Client: My target is the minor capsid protein from Bacillus: MIKFKVKAEMKGADKKLSKYHQAAQPIFSSEVLKDSNYYAPQHTGNLIASSQRSSDFERGKLVWDTEYAQRLYYNPQYNFSKDKNPNARGLWFEAAKSSFSGRWKKTLEALKKRYI

My starting design is an antibody Fv: VH: QVQLVQSGAEVKKPGSSVKVSCKASGGTFYNYEIGWVRQAPGQGLEWVGSVILIYGIINYARKFQGRVTITADKSSNIAYMELTSLRFEDTAVYYCARFPSPFGTPPPPHGGDYKDVWGQGTTVTVSS VL: QSALTQPPSASGSPGQSVTISCTGTYNDIGDYSYVSWYQQHAGKVPKLMIFEDNIRPSGVPDRFSGSKSGNTASLTVSGLQAEDEADYYCSSQNLVKFVHVFGGGTKLTVL

A model of the two together, with the target as the first chain:
Amino acid sequence: MIKFKVKAEMKGADKKLSKYHQAAQPIFSSEVLKDSNYYAPQHTGNLIASSQRSSDFERGKLVWDTEYAQRLYYNPQYNFSKDKNPNARGLWFEAAKSSFSGRWKKTLEALKKRYI
Amino acid sequence: QVQLVQSGAEVKKPGSSVKVSCKASGGTFYNYEIGWVRQAPGQGLEWVGSVILIYGIINYARKFQGRVTITADKSSNIAYMELTSLRFEDTAVYYCARFPSPFGTPPPPHGGDYKDVWGQGTTVTVSS
Amino acid sequence: QSALTQPPSASGSPGQSVTISCTGTYNDIGDYSYVSWYQQHAGKVPKLMIFEDNIRPSGVPDRFSGSKSGNTASLTVSGLQAEDEADYYCSSQNLVKFVHVFGGGTKLTVL
Repeated sequence: MIKFKVKAEMKGADKKLSKYHQAAQPIFSSEVLKDSNYYAPQHTGNLIASSQRSSDFERGKLVWDTEYAQRLYYNPQYNFSKDKNPNARGLWFEAAKSSFSGRWKKTLEALKKRYI
Repeated sequence: QVQLVQSGAEVKKPGSSVKVSCKASGGTFYNYEIGWVRQAPGQGLEWVGSVILIYGIINYARKFQGRVTITADKSSNIAYMELTSLRFEDTAVYYCARFPSPFGTPPPPHGGDYKDVWGQGTTVTVSS
Repeated sequence: QSALTQPPSASGSPGQSVTISCTGTYNDIGDYSYVSWYQQHAGKVPKLMIFEDNIRPSGVPDRFSGSKSGNTASLTVSGLQAEDEADYYCSSQNLVKFVHVFGGGTKLTVL
């Protein structure tokens, strides 16, 4: 199993009872999970499905809970099947961060504007 | 490859309602924005509303608020748009489409992988 | 409330470049919006040509390009061809409210 923590926090933002944080965190977490799963290996779909059931979007915890998740994540040199996901690879969270970080920043700024 | 297939043409009287279906095949629409766009005869495109099922986000154009309901069912891969209190000016072709949005489109450098998908359109005619 | 303004028509000769503008209020086209462009041939469903201001989807020729500056987005069609004759619509997605709005459309004629 592997897990990551993603936060909808802005620099200098109050971490206490913020209407922005409570409303935006699950949306942002869901987006990051979707973007990470764009690169996640897919055979039966169990790895991706585990992330949808085991993640805590309200707390920003993304979790792939299969017994093989850690091995696949940290071995990007493996030959990943492209039959179900042509973008399949290891380090799928890092790949998403590299590819989506600009969009994530814009999403967070828009969510701040929506809820503050 | 994903296809969106819509329900057939409808002829309705003023004051009645219409419910148009949009079924995705060859893939899921759960994590995409499915939008409804209409086009009256000889006129431009007009957004009616959208659903992003995975986030529970449903939005309507202000013009249609109070008269439109958009729903979607993940298990059947069917989205619905219901428009009530029909008027003559509601006569149009109604399209469902998978919209490009941050919630469903691949990022650069993978933008070239994205393909938009439109339903064939559903003609709704409101006449007495 | 047509929110986006496009010229009703545009024209050019084969091989020329044509630019179609799309202007909105700050809330429609600005820092918190994405602009898309759609092509529609007569009797056909619309086709996405540009999304997220300047990204071409698969199968769209590279002679189509998009840009956004201030409250105006532009679609440029270079190397104009006869098949480019169609109606062109801009749209914007407001990322704060998650709403969309279309322009009134531009009829592009190839002379």

How does it sit?

Consultant: It has no reliably predicted placement, so its contacts are unknown. All structures and binding outcomes here are computed rather than measured. Numbering is sequential along each chain.

Client: The first step replaces heavy F to D at position 103 and light D to E at position 31. Does the antibody bind better?

Consultant: No, it is predicted to bind worse. An aromatic ring gives way to a charge and an acid lengthens, but without a dependable pose neither can be blamed.

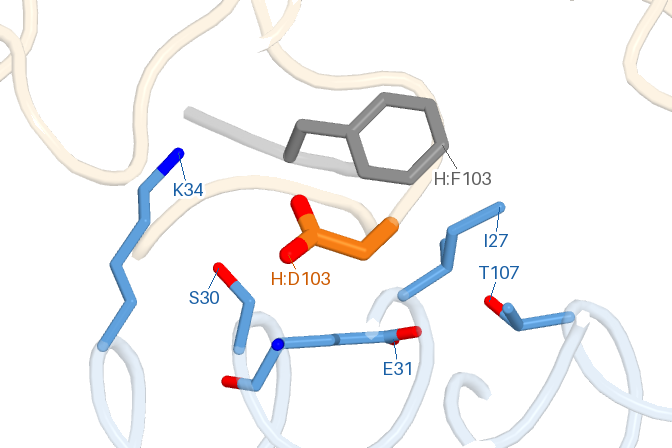
Heavy F to D at position 103, with the old side chain gray, the new one orange, and target I27, S30, E31, K34 and T107 blue. Each close-up shows one of several predicted models, with close polar atoms joined by dashes; the description keeps to bonds found in a majority of the models.

Client: Does light L to F at position 95, in CDR-L3, favour binding or disfavour it?

Consultant: The prediction disfavours it. The pose stays uncertain, so no contact explains the cost of the larger ring.

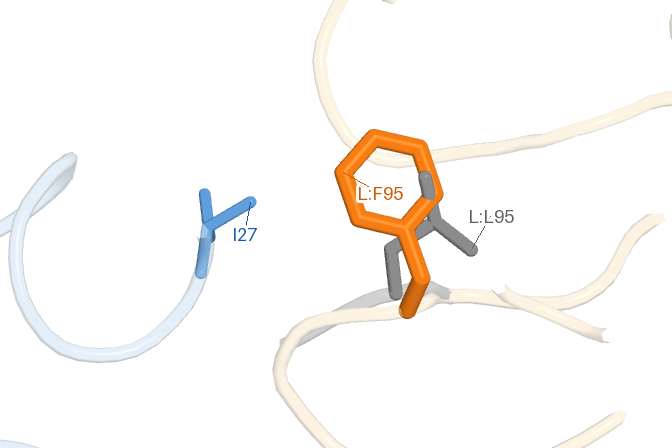
Light L to F at position 95 with target I27, the old binder overlaid on the new pose.

Client: With only heavy N to Q at position 31 and light V to D at position 96, would binding remain the same?

Consultant: No, it is expected to decrease. The amide lengthens and a hydrophobic side chain turns acidic, but where either lies on the target is unclear.

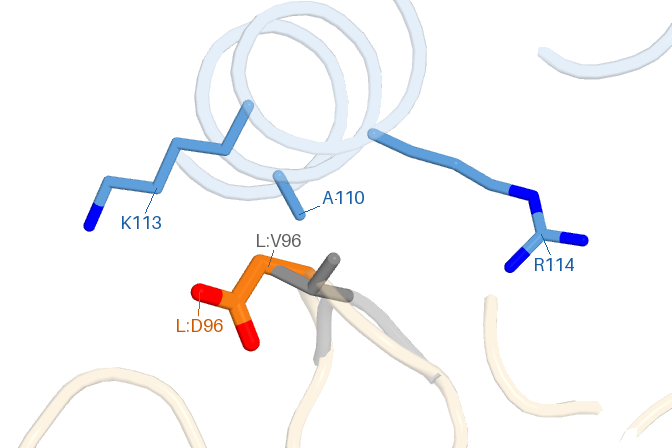
Light V to D at position 96, with target A110, K113 and R114.

Client: I'm worried heavy P to Y at position 108 and light V to L at position 96 might wreck binding. Should I be?

Consultant: Yes, binding is predicted to worsen. Both add bulk, though there is no settled pose to show whether crowding is the cause.

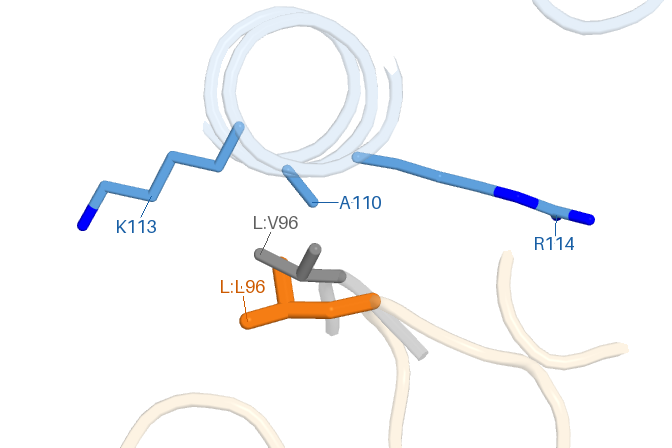
Light V to L at position 96, with target A110, K113 and R114.

Client: Is binding better with heavy P to S at position 109 and light F to R at position 98?

Consultant: No, it is modelled as worse, again without trustworthy contacts to explain why. The start remains the working design.

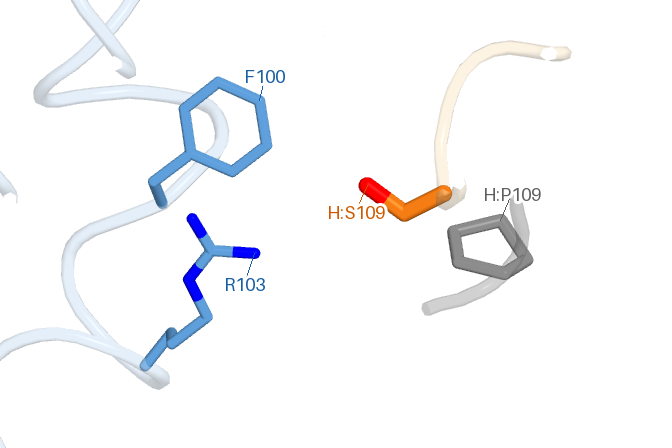
Heavy P to S at position 109 with target F100 and R103, the old binder overlaid on the new pose.

Client: Do heavy Y to K at position 55 and heavy H to Y at position 110 favour binding or disfavour it?

Consultant: They are predicted to disfavour it. The placement is unresolved, and so is the reason.

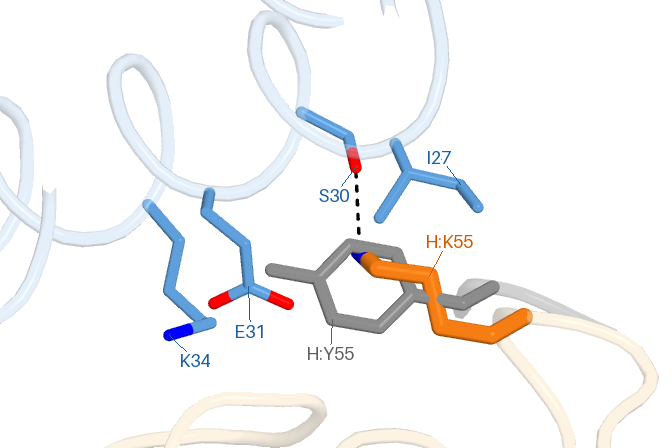
Heavy Y to K at position 55, with target I27, S30, E31 and K34.

Client: If heavy P to A at position 108 were the only difference, would binding remain the same?

Consultant: No, predicted binding increases, and this becomes the working design. A credible pose appears, with heavy A108 just grazing target Y38 and R103. With so little direct contact, the likely benefit is that removing proline's ring lets CDR-H3 take a better-fitting shape.

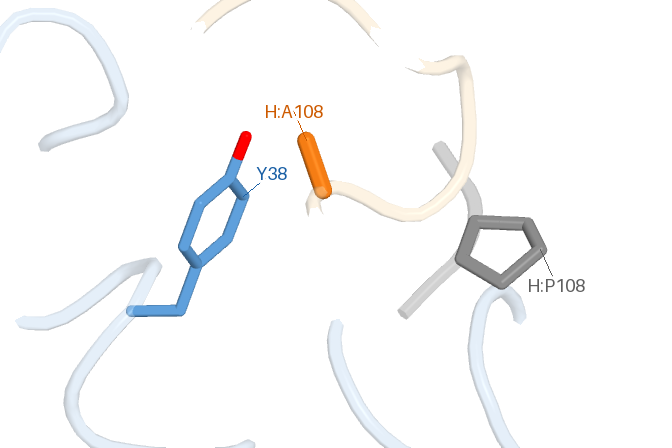
Heavy P to A at position 108 with target Y38, the old binder overlaid on the new pose.

Client: Heavy D113 now rests against target Y38 and hydrogen-bonds to it. Should I worry about heavy D to G at position 113?

Consultant: Yes, binding is predicted to worsen, and the pose becomes uncertain. Glycine has no side chain to offer that tyrosine and may also loosen the loop.

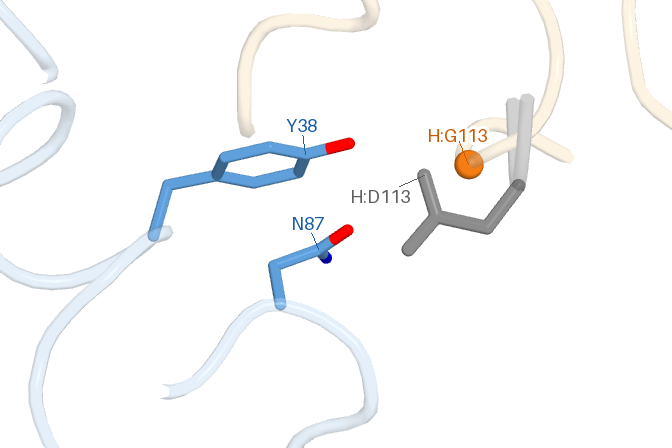
Heavy D to G at position 113, with target Y38 and N87.

Client: Light F98 lies against target R114. Is binding better with light F to A at position 98?

Consultant: No, it is computed to be worse, with no clear placement. An aromatic ring gives arginine a broad surface to lie on, which alanine probably cannot match.

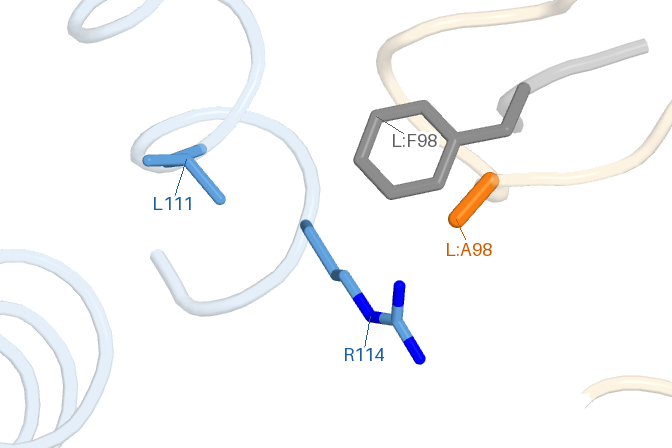
Light F to A at position 98, with target L111 and R114.

Client: Heavy G104 makes a backbone hydrogen bond to target E31. Does heavy G to Q at position 104 favour binding or disfavour it?

Consultant: It strongly disfavours predicted binding, and the pose is no longer dependable. The loop may need glycine's small size or backbone freedom to approach the target helix.

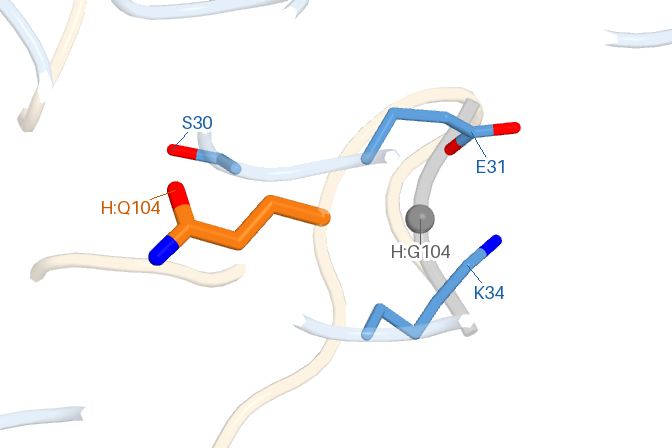
Heavy G to Q at position 104, with target S30, E31 and K34.

Client: Heavy N31 brushes target K34, and heavy P102 sits against target R103. With heavy N to D at position 31 and heavy P to M at position 102, would binding stay the same?

Consultant: No, it is predicted to increase, and both join the working design. Heavy D31 still only brushes target K34, while heavy M102 lies against target T107 and A110. Heavy F103 gains contact with target E31, and light Y32 takes over from light V96 at target A110. Methionine's flexible nonpolar chain may suit that helix, and the acid may complement the lysine, but neither replacement is isolated.

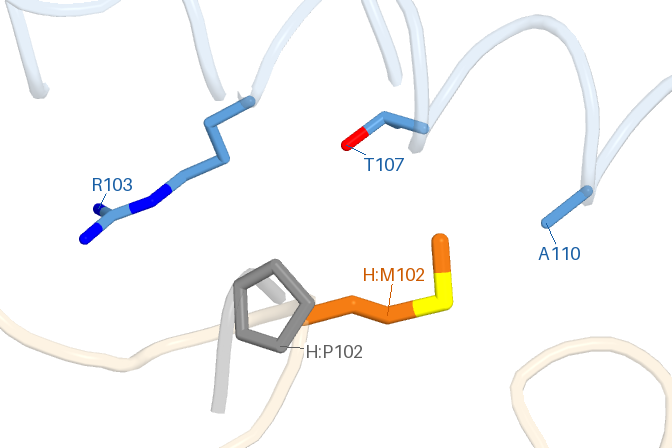
Heavy P to M at position 102, with target R103, T107 and A110.

Client: Heavy A108 grazes target R103. Light V96 contacts target K113 and R114, with a backbone hydrogen bond to the latter. Should heavy A to L at position 108 and light V to Q at position 96 worry me?

Consultant: Yes, predicted binding is far worse, with no reliable pose. Leucine may crowd the loop, or polar glutamine may fit poorly against the nonpolar stems of those basic target residues.

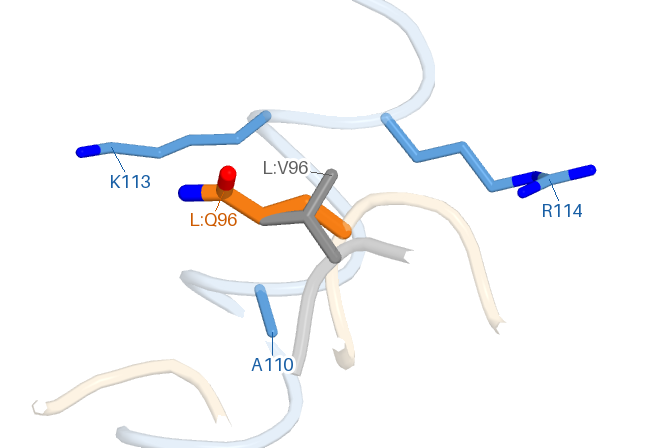
Light V to Q at position 96, with target A110, K113 and R114.

Client: Heavy Y55 covers target I27, S30 and E31, hydrogen-bonding to the last two. Light Y32 meets target E109, A110 and K113. Is binding better with heavy Y to N at position 55 and light Y to F at position 32?

Consultant: No, it is predicted to be about the same, so neither is kept. Heavy N55 retains only the bond to target S30, while light F32 keeps its predecessor's contacts and adds target K106. Elsewhere, among other shifts, heavy I54 gains target S30 and heavy M102 loses target A110. Gains and losses may cancel.

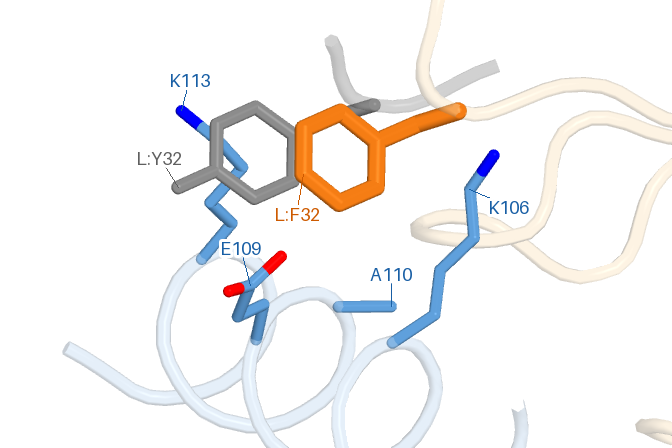
Light Y to F at position 32, with target K106, E109, A110 and K113.

Client: Heavy Y55 thus keeps its contacts, while framework residue light F51 has no consistent ones. Do heavy Y to R at position 55 and light F to Y at position 51 favour binding or disfavour it?

Consultant: They disfavour it heavily in the prediction, and the placement becomes unclear. Arginine may fit the tyrosine's site poorly despite nearby target E31, though the framework replacement could contribute.

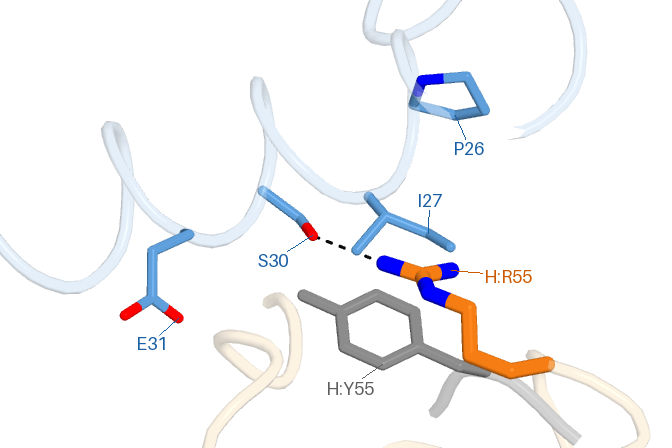
Heavy Y to R at position 55, with target P26, I27, S30 and E31.

Client: Heavy G104 now skims target E31 and K34, and light Y34 leans on target K106. Would binding stay the same with heavy G to W at position 104 and light Y to D at position 34?

Consultant: No, it is expected to fall sharply, with no settled pose. Tryptophan, like glutamine, may be too large there, and losing the ring against target K106 may also cost.

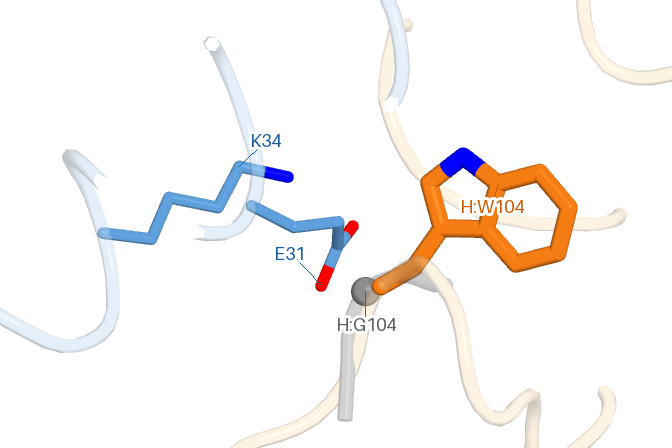
Heavy G to W at position 104, with target E31 and K34.

Client: Heavy D31 brushes target K34, and heavy E33 has no lasting target contact. Should I fear heavy D to E at position 31 and heavy E to D at position 33?

Consultant: No, they are predicted to enhance binding, and both enter the working design. The pose shifts, leaving heavy E31 just touching target Q52. Light V96 regains target A110, and light K97 adds a backbone hydrogen bond to target R114. Heavy M102 loses target T107 and A110, and heavy P109 loses target Y38. Since charge is unchanged, the altered lengths may help by reseating the antibody.

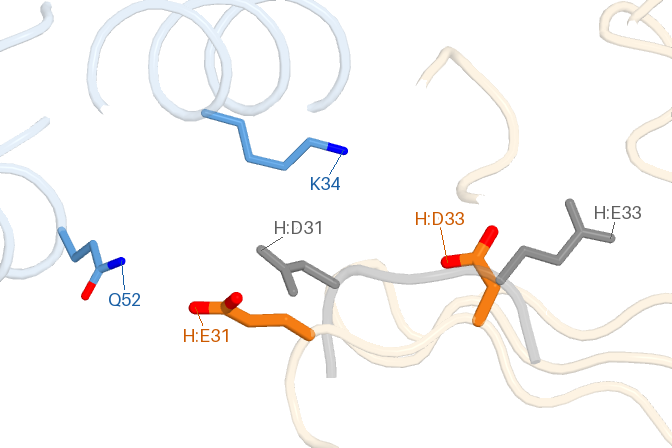
Heavy D to E at position 31 and heavy E to D at position 33, with target K34 and Q52.

Client: Heavy P107 rests on target Y38. Light V96 contacts target A110, K113 and R114, keeping its backbone bond. Is binding better with heavy P to W at position 107 and light V to D at position 96?

Consultant: No, it is predicted to be far worse. The pose moves, heavy W107 only grazes target Q52, and light D96 makes no stable contact. Heavy Y55 trades hydrogen bonds to target I27 and E31 for one to S30. Disrupting two packing sites probably explains the loss, though their shares are unknown.

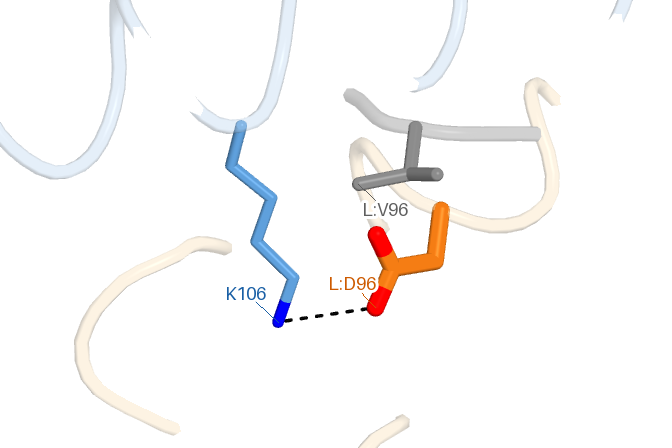
Light V to D at position 96 with target K106, the old binder overlaid on the new pose.

Client: Which design is best overall?

Consultant: The one with four heavy replacements: N to E at position 31, E to D at position 33, P to M at position 102 and P to A at position 108. Its predicted binding is far better than the start's, with moderate confidence in the interface.

Its sequence is: VH: QVQLVQSGAEVKKPGSSVKVSCKASGGTFYEYDIGWVRQAPGQGLEWVGSVILIYGIINYARKFQGRVTITADKSSNIAYMELTSLRFEDTAVYYCARFPSMFGTPPAPHGGDYKDVWGQGTTVTVSS VL: QSALTQPPSASGSPGQSVTISCTGTYNDIGDYSYVSWYQQHAGKVPKLMIFEDNIRPSGVPDRFSGSKSGNTASLTVSGLQAEDEADYYCSSQNLVKFVHVFGGGTKLTVL

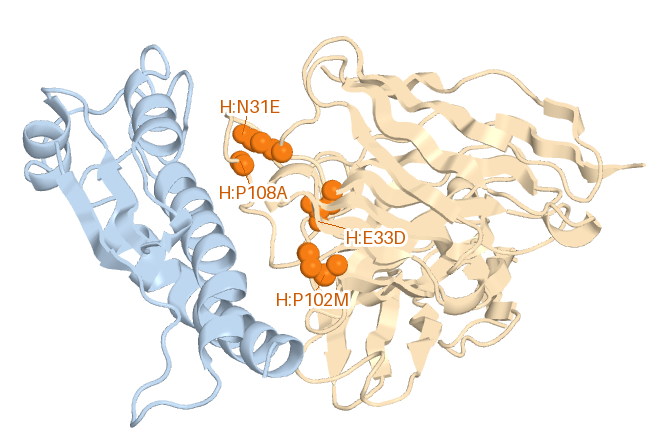
The final complex, target pale blue and binder pale orange, with side chains that differ from the start as orange spheres.

Client: What does this target want from a binder?

Consultant: The predictions favour rings and nonpolar side chains against two helical stretches. In the heavy chain, Y55 covers target I27, S30 and E31 and supplies hydrogen bonds, while F103 spans target I27, E31, T107 and L111. Heavy G104 bonds through its backbone to target K34, and heavy P106 and P107 meet target Y38.

In the light chain, Y32 covers target E109, A110 and K113, Y34 and L95 lie against target K106, and E52 forms a salt bridge with target R103. Light V96, K97 and F98 hold target R114 through packing and backbone bonds.

The predictions also favour alanine over proline at heavy 108, despite its slight contact. Single replacements argue against enlarging heavy G104 or light L95, and against trimming heavy D113 or light F98. Paired replacements suggest, less firmly, avoiding bulk at heavy 107 and 108, positive charge at heavy 55, and polar or acidic side chains at light 96, even with opposite charges nearby on the target.